The target is a type VI secretion protein from Bacillota.

Target sequence: MQNVIDQMEVQEFKKRNWKILGIINILSPSYHKLDSIYDVLKNDDRGTYKDYIYSVNFLVQEKYINIRNSASHKYEDLADCDDYSELEANLSSKGTRLLKGNIIDDMVTG

Starting minibinder: NNMSPEEMLNTLAGILKLAARLIKEGKDAGDKISYRRATQKYQRAQALYDIWKVKYEADEARKS

The two are predicted to dock like this:
């Protein structure tokens, strides 16, 4: 039972990562607020906001998306943020290569 | 691209709502650049929605 639940959580993480990239890709090349992207994601994903931020952080660390403060346009490390409302993201070139199939990542799949 | 047609339509509906909000915000702020960019995103998302709706209908037809 616990192992089945753990595998479902891993599949939800993988699917969420793919959905986030898909949304950002459709909106590419512009930067969009993380909260706006979350509003789109919520239509089809049952994860919490904390699950979403966890996925966003993973995608930033892997360099699949770029992140910046919307006012300063400077990078901000999610680990140093108390409030994500000022952050925005767009698709990186590495993220494009992933979506085109030139990179294989087991943690990003639908 | 690993999403089902139904999942893709739900995502695109969300993007259309976001783009419509950005259009209104651009218009209300008098920001012609933001308004134009949001309109282009709305138009792109609508075109994709129409494509995926055809795929969805084809999949539903195969089930009969």
């Amino acid at each position: 039972m616990q192992n089945v639940i753990d595998q479902m959580e891993v599949q939800e993480f993988k699917k969420r990562n793919w959905k986030i990239l898909g949304i950002i890709n459709i909106l590419s090349p512009s930067y969009h607020k993380l909260d706006s992207i979350y509003d789109v994601l919520k239509n089809d994903d049952r994860g919490t906001y904390k699950d979403y931020i966890y996925s966003v952080n993973f995608l930033v660390q892997e360099k699949y998306i770029n992140i910046r403060n919307s006012a300063s346009h400077k990078y901000e490390d999610l680990a140093d943020c108390d409030d994500y409302s000022e952050l925005e993201a767009n698709l990186s070139s590495k993220g494009t290569r992933l979506l085109k199939g030139n990179i294989i990542d087991d943690m990003v799949t639908g | 691209n690993n999403m089902s047609p139904e999942e893709m339509l739900n995502t695109l509906a969300g993007i259309l709502k976001l783009a419509a909000r950005l259009i209104k915000e651009g218009k209300d702020a008098g920001d012609k650049i933001s308004y134009r960019r949001a309109t282009q995103k709305y138009q792109r998302a609508q075109a994709l929605y129409d494509i995926w709706k055809v795929k969805y209908e084809a999949d539903e037809a195969r089930k009969s």

All structures and binding effects described here are computed estimates, and none has been tested by experiment.

## Step 1: Asn1 and Met3

What happens with tyrosine in place of Asn1 and glutamate in place of Met3? In the binder's opening loop, Asn1 grazes target Trp18 and Met3 rests on target Lys19.

The pair is predicted to be harmless but no real gain, so the starting design remains the reference, the best so far on which each step builds. Tyr1 lies against target Trp18, Thr109 and Gly110, and Glu3 forms a salt bridge with target Lys19. Contacts made by a flexible end may be worth little.

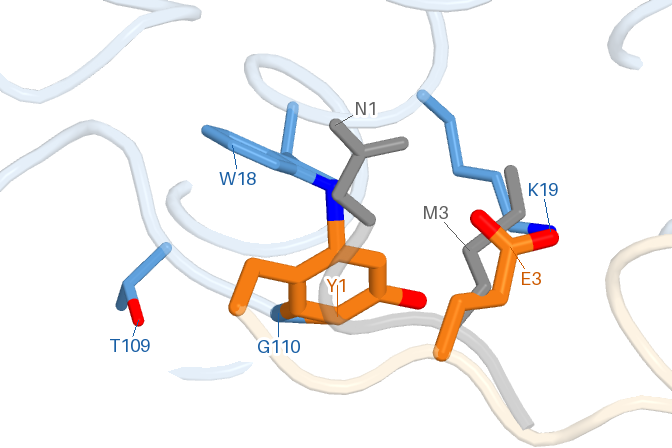
Tyrosine in place of Asn1 and glutamate in place of Met3, with old side chains gray, new ones orange, and target Trp18, Lys19, Thr109 and Gly110 blue. Throughout, dashed lines are the polar contacts of just the one model drawn; a bond that most other predictions lack is treated as absent in the text.

## Step 2: Leu48

Leu48, in the binder's second helix, leans on target Ile26. How does tryptophan in place of Leu48 fare?

The calculation disfavors it. Trp48 makes no lasting target contact, perhaps because its broad ring cannot settle where leucine fits.

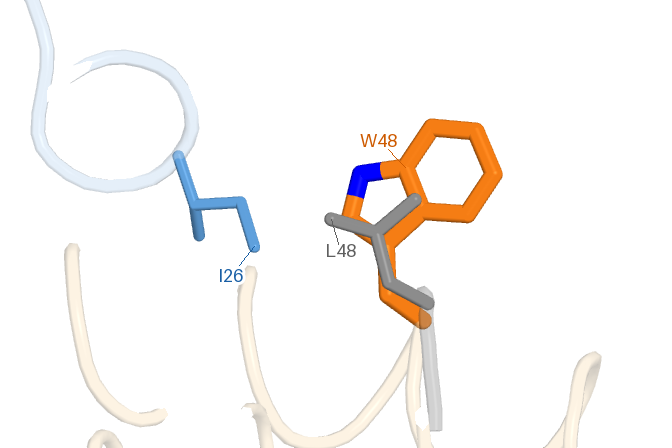
Tryptophan in place of Leu48, beside target Ile26.

## Step 3: Glu7 and Leu18

In the binder's first helix, Glu7 forms a salt bridge with target Lys15 and lies against the like-charged target Asp44, while Leu18 touches target Ser36 and Val40. What about isoleucine in place of both?

By the model, this design is far less likely to bind, and it finds no reliable position on the target. The lost charge, isoleucine's branching near the backbone, or both could be responsible.

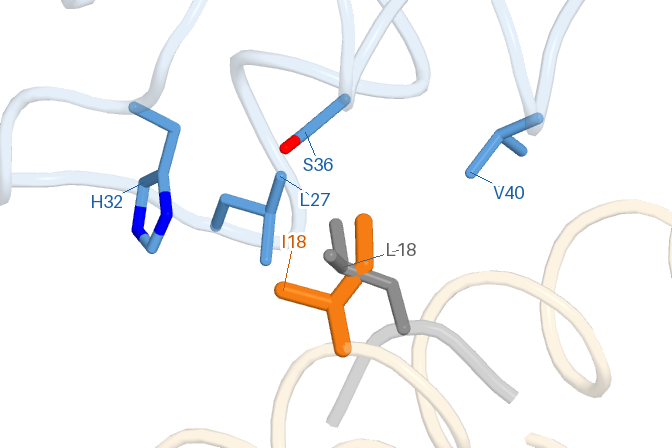
Isoleucine in place of Leu18, near target Leu27, His32, Ser36 and Val40.

## Step 4: Leu22

Binder Leu22, in the first helix, only brushes target His32. What follows from valine in place of Leu22?

The swap is predicted to be very harmful, leaving the binder's placement uncertain. So faint a contact does not explain this; valine may weaken the helix or the binder's internal packing.

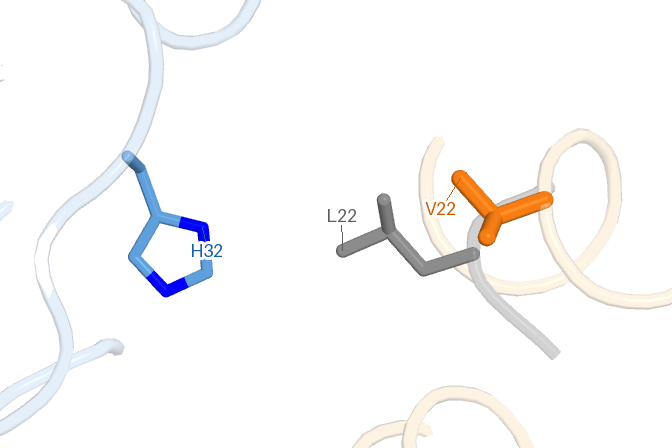
Valine in place of Leu22, near target His32.

## Step 5: Glu7 and Leu12

Binder Glu7 pairs with target Lys15, and Leu12, also in the first helix, meets target Ile26. How do aspartate in place of Glu7 and phenylalanine in place of Leu12 compare?

Together they are disfavored by the calculation. The salt bridge and the Ile26 contact survive, but Asp7 no longer nestles against target Asp44, though their charges stay close, and binder Lys41 leaves target His32. The altered sizes may shift the fit.

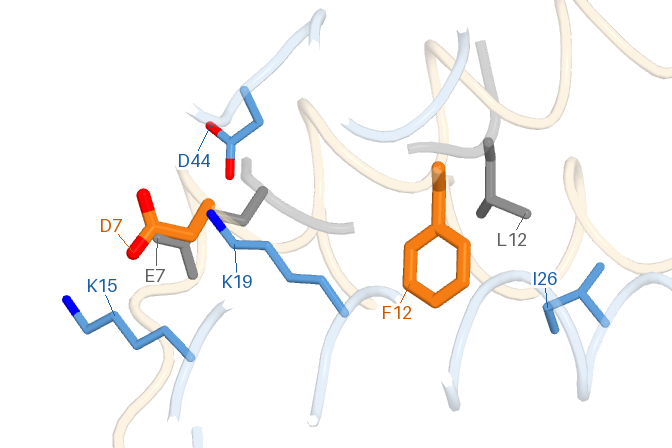
Aspartate in place of Glu7 and phenylalanine in place of Leu12, with target Lys15, Lys19, Ile26 and Asp44.

## Step 6: Lys41 and Arg44

On the binder's second helix, Lys41 hydrogen-bonds to the target's Ser30 and Leu27 backbone and touches its His32. Binder Arg44 lies on target Ile26 and hydrogen-bonds to its backbone. What comes of leucine in place of Lys41 and alanine in place of Arg44?

Binding becomes less likely, by the model. Leu41 reaches target Leu27, but Ala44 has no steady partner. Losing the hydrogen bonds and arginine's packing is a plausible cost.

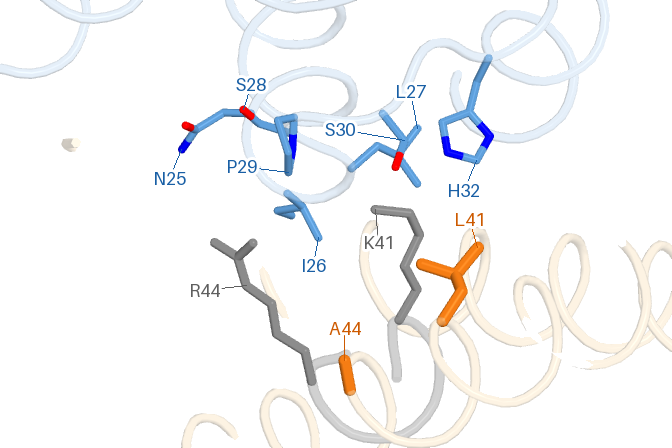
Leucine in place of Lys41 and alanine in place of Arg44, near target Ile26, Leu27, Ser30 and His32.

## Step 7: Lys41 and Leu48

Binder Lys41 contacts target Leu27, Ser30 and His32, and binder Leu48 contacts target Ile26. What is the effect of phenylalanine in place of Lys41 and tyrosine in place of Leu48?

The calculation strongly disfavors the pair and yields no dependable complex. Either ring might crowd the second helix away from the target.

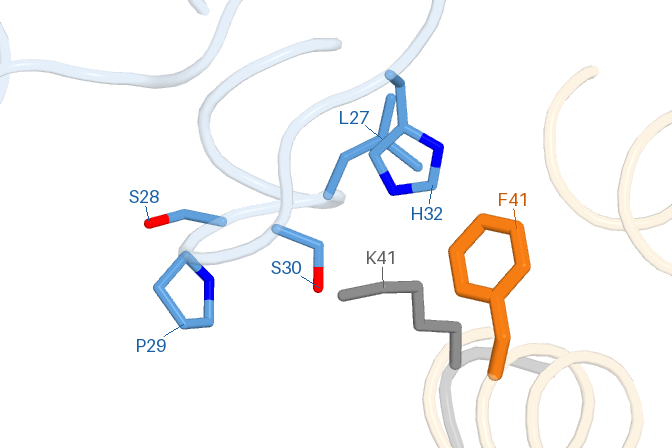
Phenylalanine in place of Lys41, near target Leu27 through Ser30 and His32.

## Step 8: Asn1

Does aspartate in place of Asn1 matter, given that this binder residue just skims target Trp18?

It is predicted to be harmless, without benefit, and the reference stands. Asp1 holds no steady target contact. As in step 1, the tip of the chain seems to matter little.

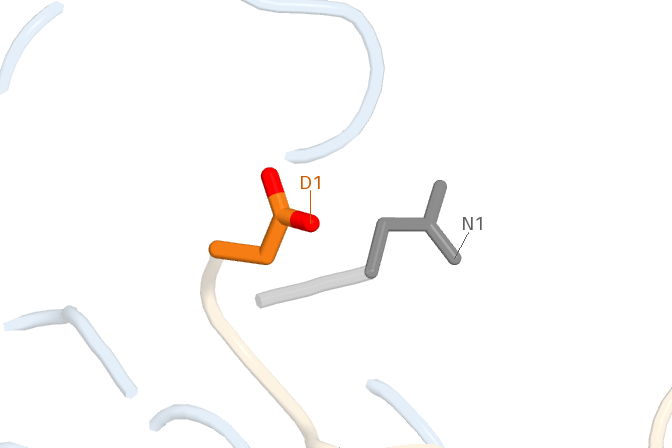
Aspartate in place of Asn1, with no target residue near enough to show.

## Step 9: Ile15

Ile15, in the binder's first helix, sits among target Ile23, Ile26 and Val40. How does this nonpolar patch receive phenylalanine in place of Ile15?

The design is much less likely to bind, by the model, and no convincing arrangement emerges. The ring is suitably hydrophobic but probably the wrong size and shape for the space.

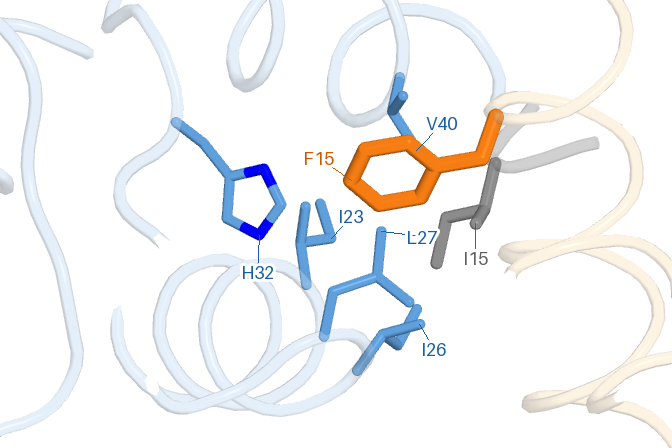
Phenylalanine in place of Ile15, among target Ile23, Ile26, Leu27 and Val40.

## Step 10: Lys41

Binder Lys41 hydrogen-bonds to the target's Leu27 backbone and Ser30 and rests against its His32. What does glycine in place of Lys41 do?

This swap is strongly favored by the calculation and enters the reference. Gly41 only grazes target Ile26 and Leu27. Elsewhere, binder Ile15 trades target Val40 for Leu27, binder Met3 meets target Lys15, and binder Asn2 hydrogen-bonds to target Gln11. Glycine usually costs helix stability, but removing the side chain may let the binder seat itself better, outweighing the lost hydrogen bonds.

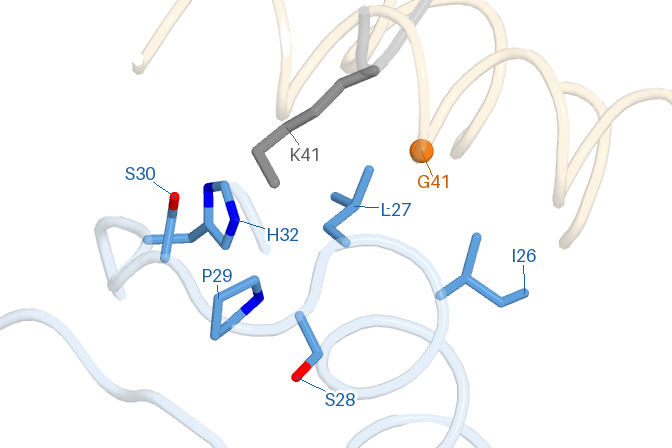
Glycine in place of Lys41, facing target Ile26 through Ser30 and His32.

## Step 11: Gln40 and Gly41

Binder Gln40 has no steady target partner, and its neighbor Gly41 lightly touches target Ile26 and Leu27. What about methionine in place of Gln40 with alanine in place of Gly41?

The combination is predicted to be harmful. Met40 finds no partner either, while Ala41 presses on target Leu27 and binder Ile15 loses that contact. Even a methyl group may act as a wedge here, though an effect of Met40 cannot be excluded.

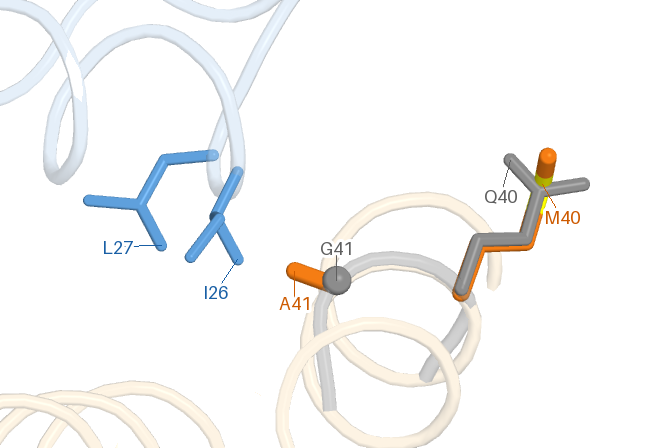
Alanine in place of Gly41 and methionine in place of Gln40, with target Ile26 and Leu27.

## Step 12: Thr11

Thr11, in the binder's first helix, is just within reach of target Lys19, Ile23, Val40 and Asp44. How does glutamine in place of Thr11 fare?

The calculation disfavors it. Gln11 settles against target Lys19 and Ile23, but hydrogen bonds from binder Asn2 to target Gln11 and from binder Arg37 to target Ser30 disappear. A polar amide may be a poor match for this partly nonpolar surface.

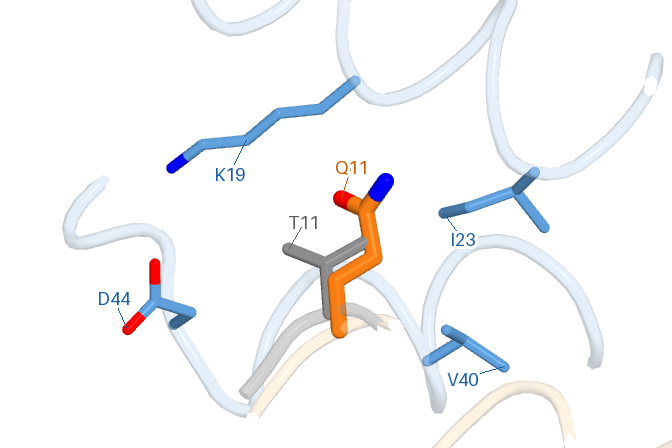
Glutamine in place of Thr11, near target Lys19, Ile23, Val40 and Asp44.

## Step 13: Glu7

Binder Glu7 still bridges to target Lys15 and lies beside target Asp44. What happens with tyrosine in place of Glu7?

By the model, binding is far less likely. Tyr7 lies against target Lys19 and Asp44, the salt bridge is gone, and the binder's opening loop loses contacts with target Gln11, Lys19 and Gly110. Glutamate probably helps hold this end of the binder in position.

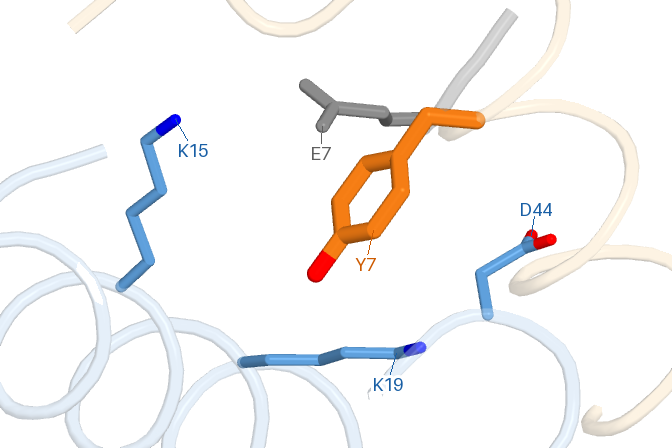
Tyrosine in place of Glu7, with target Lys15, Lys19 and Asp44.

## Step 14: Thr11 and Arg37

Binder Thr11 skims target Lys19, Ile23, Val40 and Asp44, while Arg37, in the binder's second helix, touches target Pro29 and hydrogen-bonds to target Ser30. What comes of tryptophan in place of Thr11 and tyrosine in place of Arg37?

The pair is predicted to be helpful, and both swaps join Gly41 in the reference. Trp11 spreads across target Trp18, Lys19, Gly22, Ile23 and Ile26. Tyr37 keeps the Pro29 contact without the hydrogen bond. Target Gly22, lacking a side chain, probably leaves room for the large ring, although either swap could contribute to the gain.

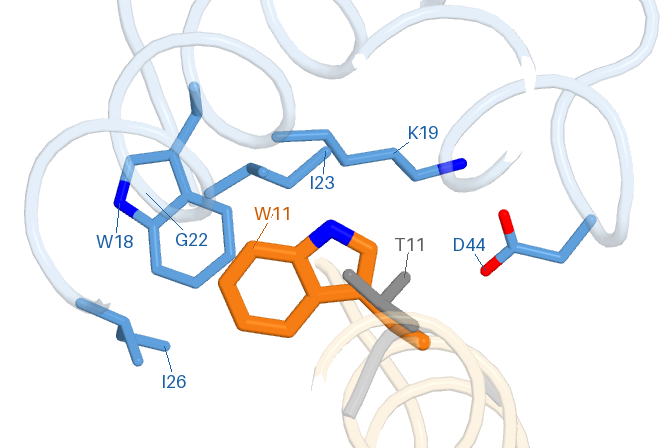
Tryptophan in place of Thr11, against target Trp18, Lys19, Gly22, Ile23 and Ile26.

## Step 15: Ile15 and Leu22

Binder Ile15 now rests on target Ile23, Ile26 and Leu27, and binder Leu22 brushes target Leu27 and His32. How do methionine in place of Ile15 and phenylalanine in place of Leu22 compare?

They are heavily disfavored by the calculation, which cannot place the binder with confidence. Earlier single swaps at both positions also fared badly, suggesting that each needs a particular shape.

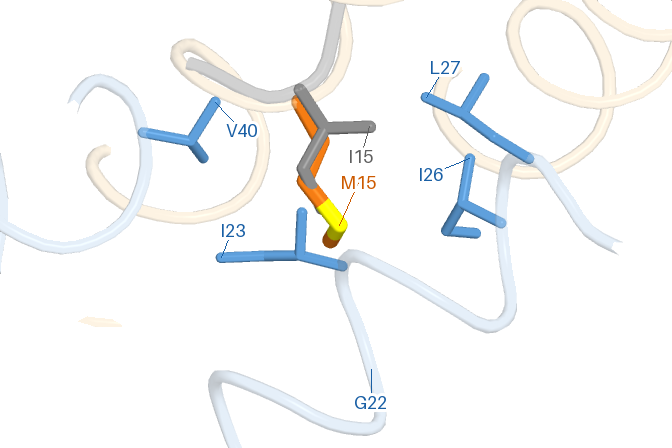
Methionine in place of Ile15, near target Ile23, Ile26, Leu27 and Val40.

## Step 16: Ala19

Ala19, in the binder's first helix, makes glancing contact with target Leu27. What follows from phenylalanine in place of Ala19?

The swap is predicted to be very harmful, and no trustworthy bound arrangement results. The ring may collide with the target or with the binder's other helix; a light contact need not mean spare room.

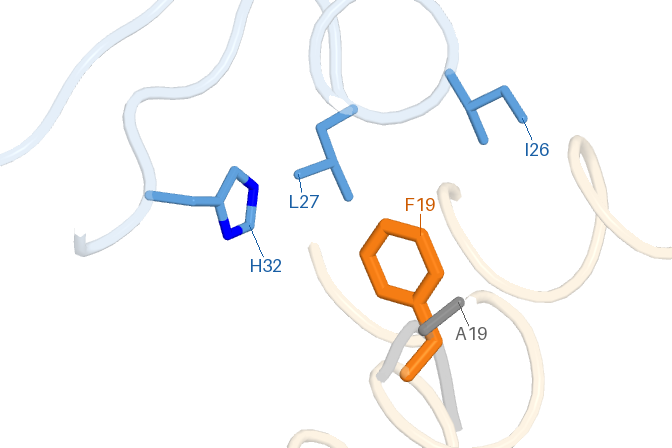
Phenylalanine in place of Ala19, near target Ile26, Leu27 and His32.

## Step 17: Glu7 and Ile15

Binder Glu7 pairs with target Lys15, and binder Ile15 covers target Ile23, Ile26 and Leu27. What is the effect of tyrosine in place of Glu7 with valine in place of Ile15?

This design is less likely to bind, by the model. Tyr7 touches target Asp44 but cannot form the salt bridge, and the shorter Val15 keeps target Ile26 and Leu27 while missing Ile23. Either loss could account for the decline.

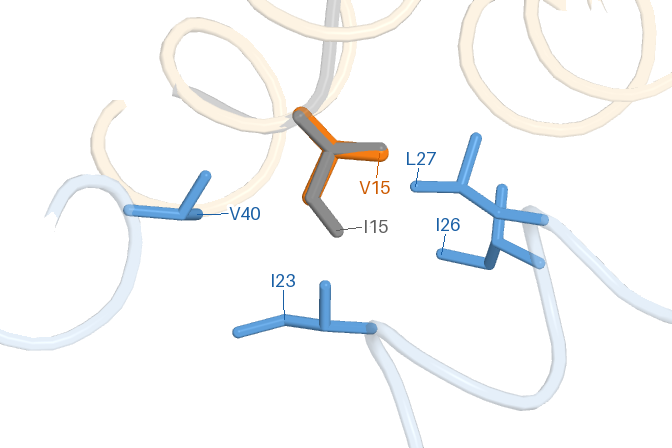
Valine in place of Ile15, among target Ile23, Ile26, Leu27 and Val40.

## Step 18: Trp11 and Arg36

Binder Trp11 spans the target helix from Trp18 to Ile26, whereas Arg36, in the binder's second helix, has no lasting target contact. What about threonine in place of Trp11 and alanine in place of Arg36?

The calculation disfavors the pair. Thr11 retains only target Ile23, though binder Gln40 gains a hydrogen bond to the backbone of target Ser28. This supports a role for tryptophan's broad coverage, but the second swap leaves some doubt.

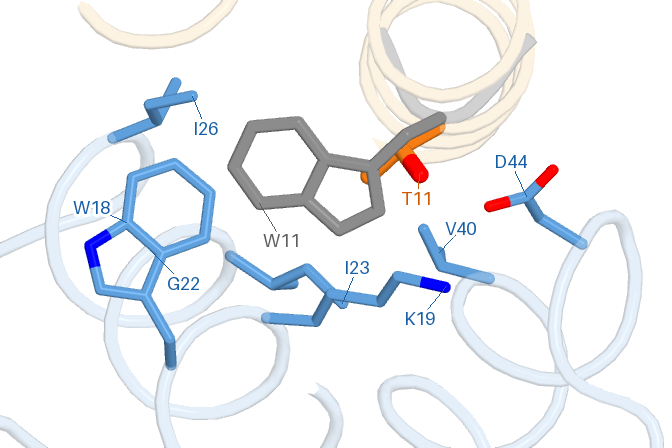
Threonine in place of Trp11, facing target Trp18, Lys19, Gly22, Ile23 and Ile26.

## Step 19: Leu12 and Leu48

Binder Leu12 now only grazes target Ile26, while binder Leu48 leans on it. How do proline in place of Leu12 and valine in place of Leu48 fare?

Together they are predicted to be harmful. Pro12 has no steady target contact, Val48 scarcely reaches Ile26, and binder Met8 leaves target Trp18. Proline may distort the first helix, and valine may be too short.

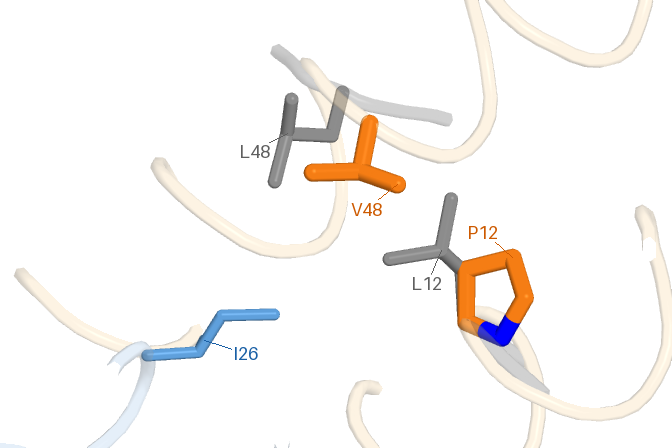
Valine in place of Leu48 and proline in place of Leu12, with target Ile26.

## What this target wants

The best design is the reference from step 14, with tryptophan in place of Thr11, tyrosine in place of Arg37 and glycine in place of Lys41. The calculation strongly favors it over the start and predicts its interface with confidence.

Final sequence: NNMSPEEMLNWLAGILKLAARLIKEGKDAGDKISYRYATQGYQRAQALYDIWKVKYEADEARKS

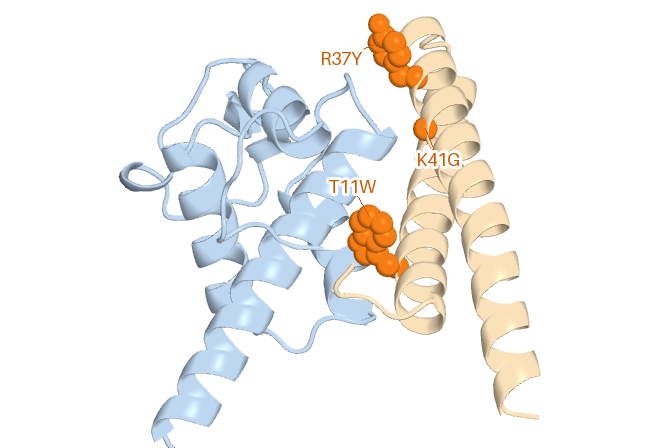
The final complex, with the target pale blue, the binder pale orange and the side chains changed from the start as orange spheres.

The predictions favor a binder that covers the target's nonpolar Ile23, Ile26 and Leu27 with closely fitted side chains. On the binder's first helix, that means a broad aromatic ring at position 11, lying over target Gly22, isoleucine at 15, and leucine at 18 against target Leu27, Ser36 and Val40. Binder Glu7 adds a salt bridge to target Lys15, and binder Met3 and Met8 cover target Trp18.

On the second helix, the predictions favor glycine at 41, the only swap shown to help on its own. Around it, binder Tyr37 rests on target Pro29, binder Arg44 hydrogen-bonds to the target backbone at Ile26 and Ser28, and binder Leu48 meets target Ile26.

Single swaps argue against tyrosine at binder position 7, glutamine at 11, phenylalanine at 15 or 19, valine at 22 and tryptophan at 48, while changing position 1 appears to gain nothing. In these models, added bulk seems to pay only where the target leaves room for it.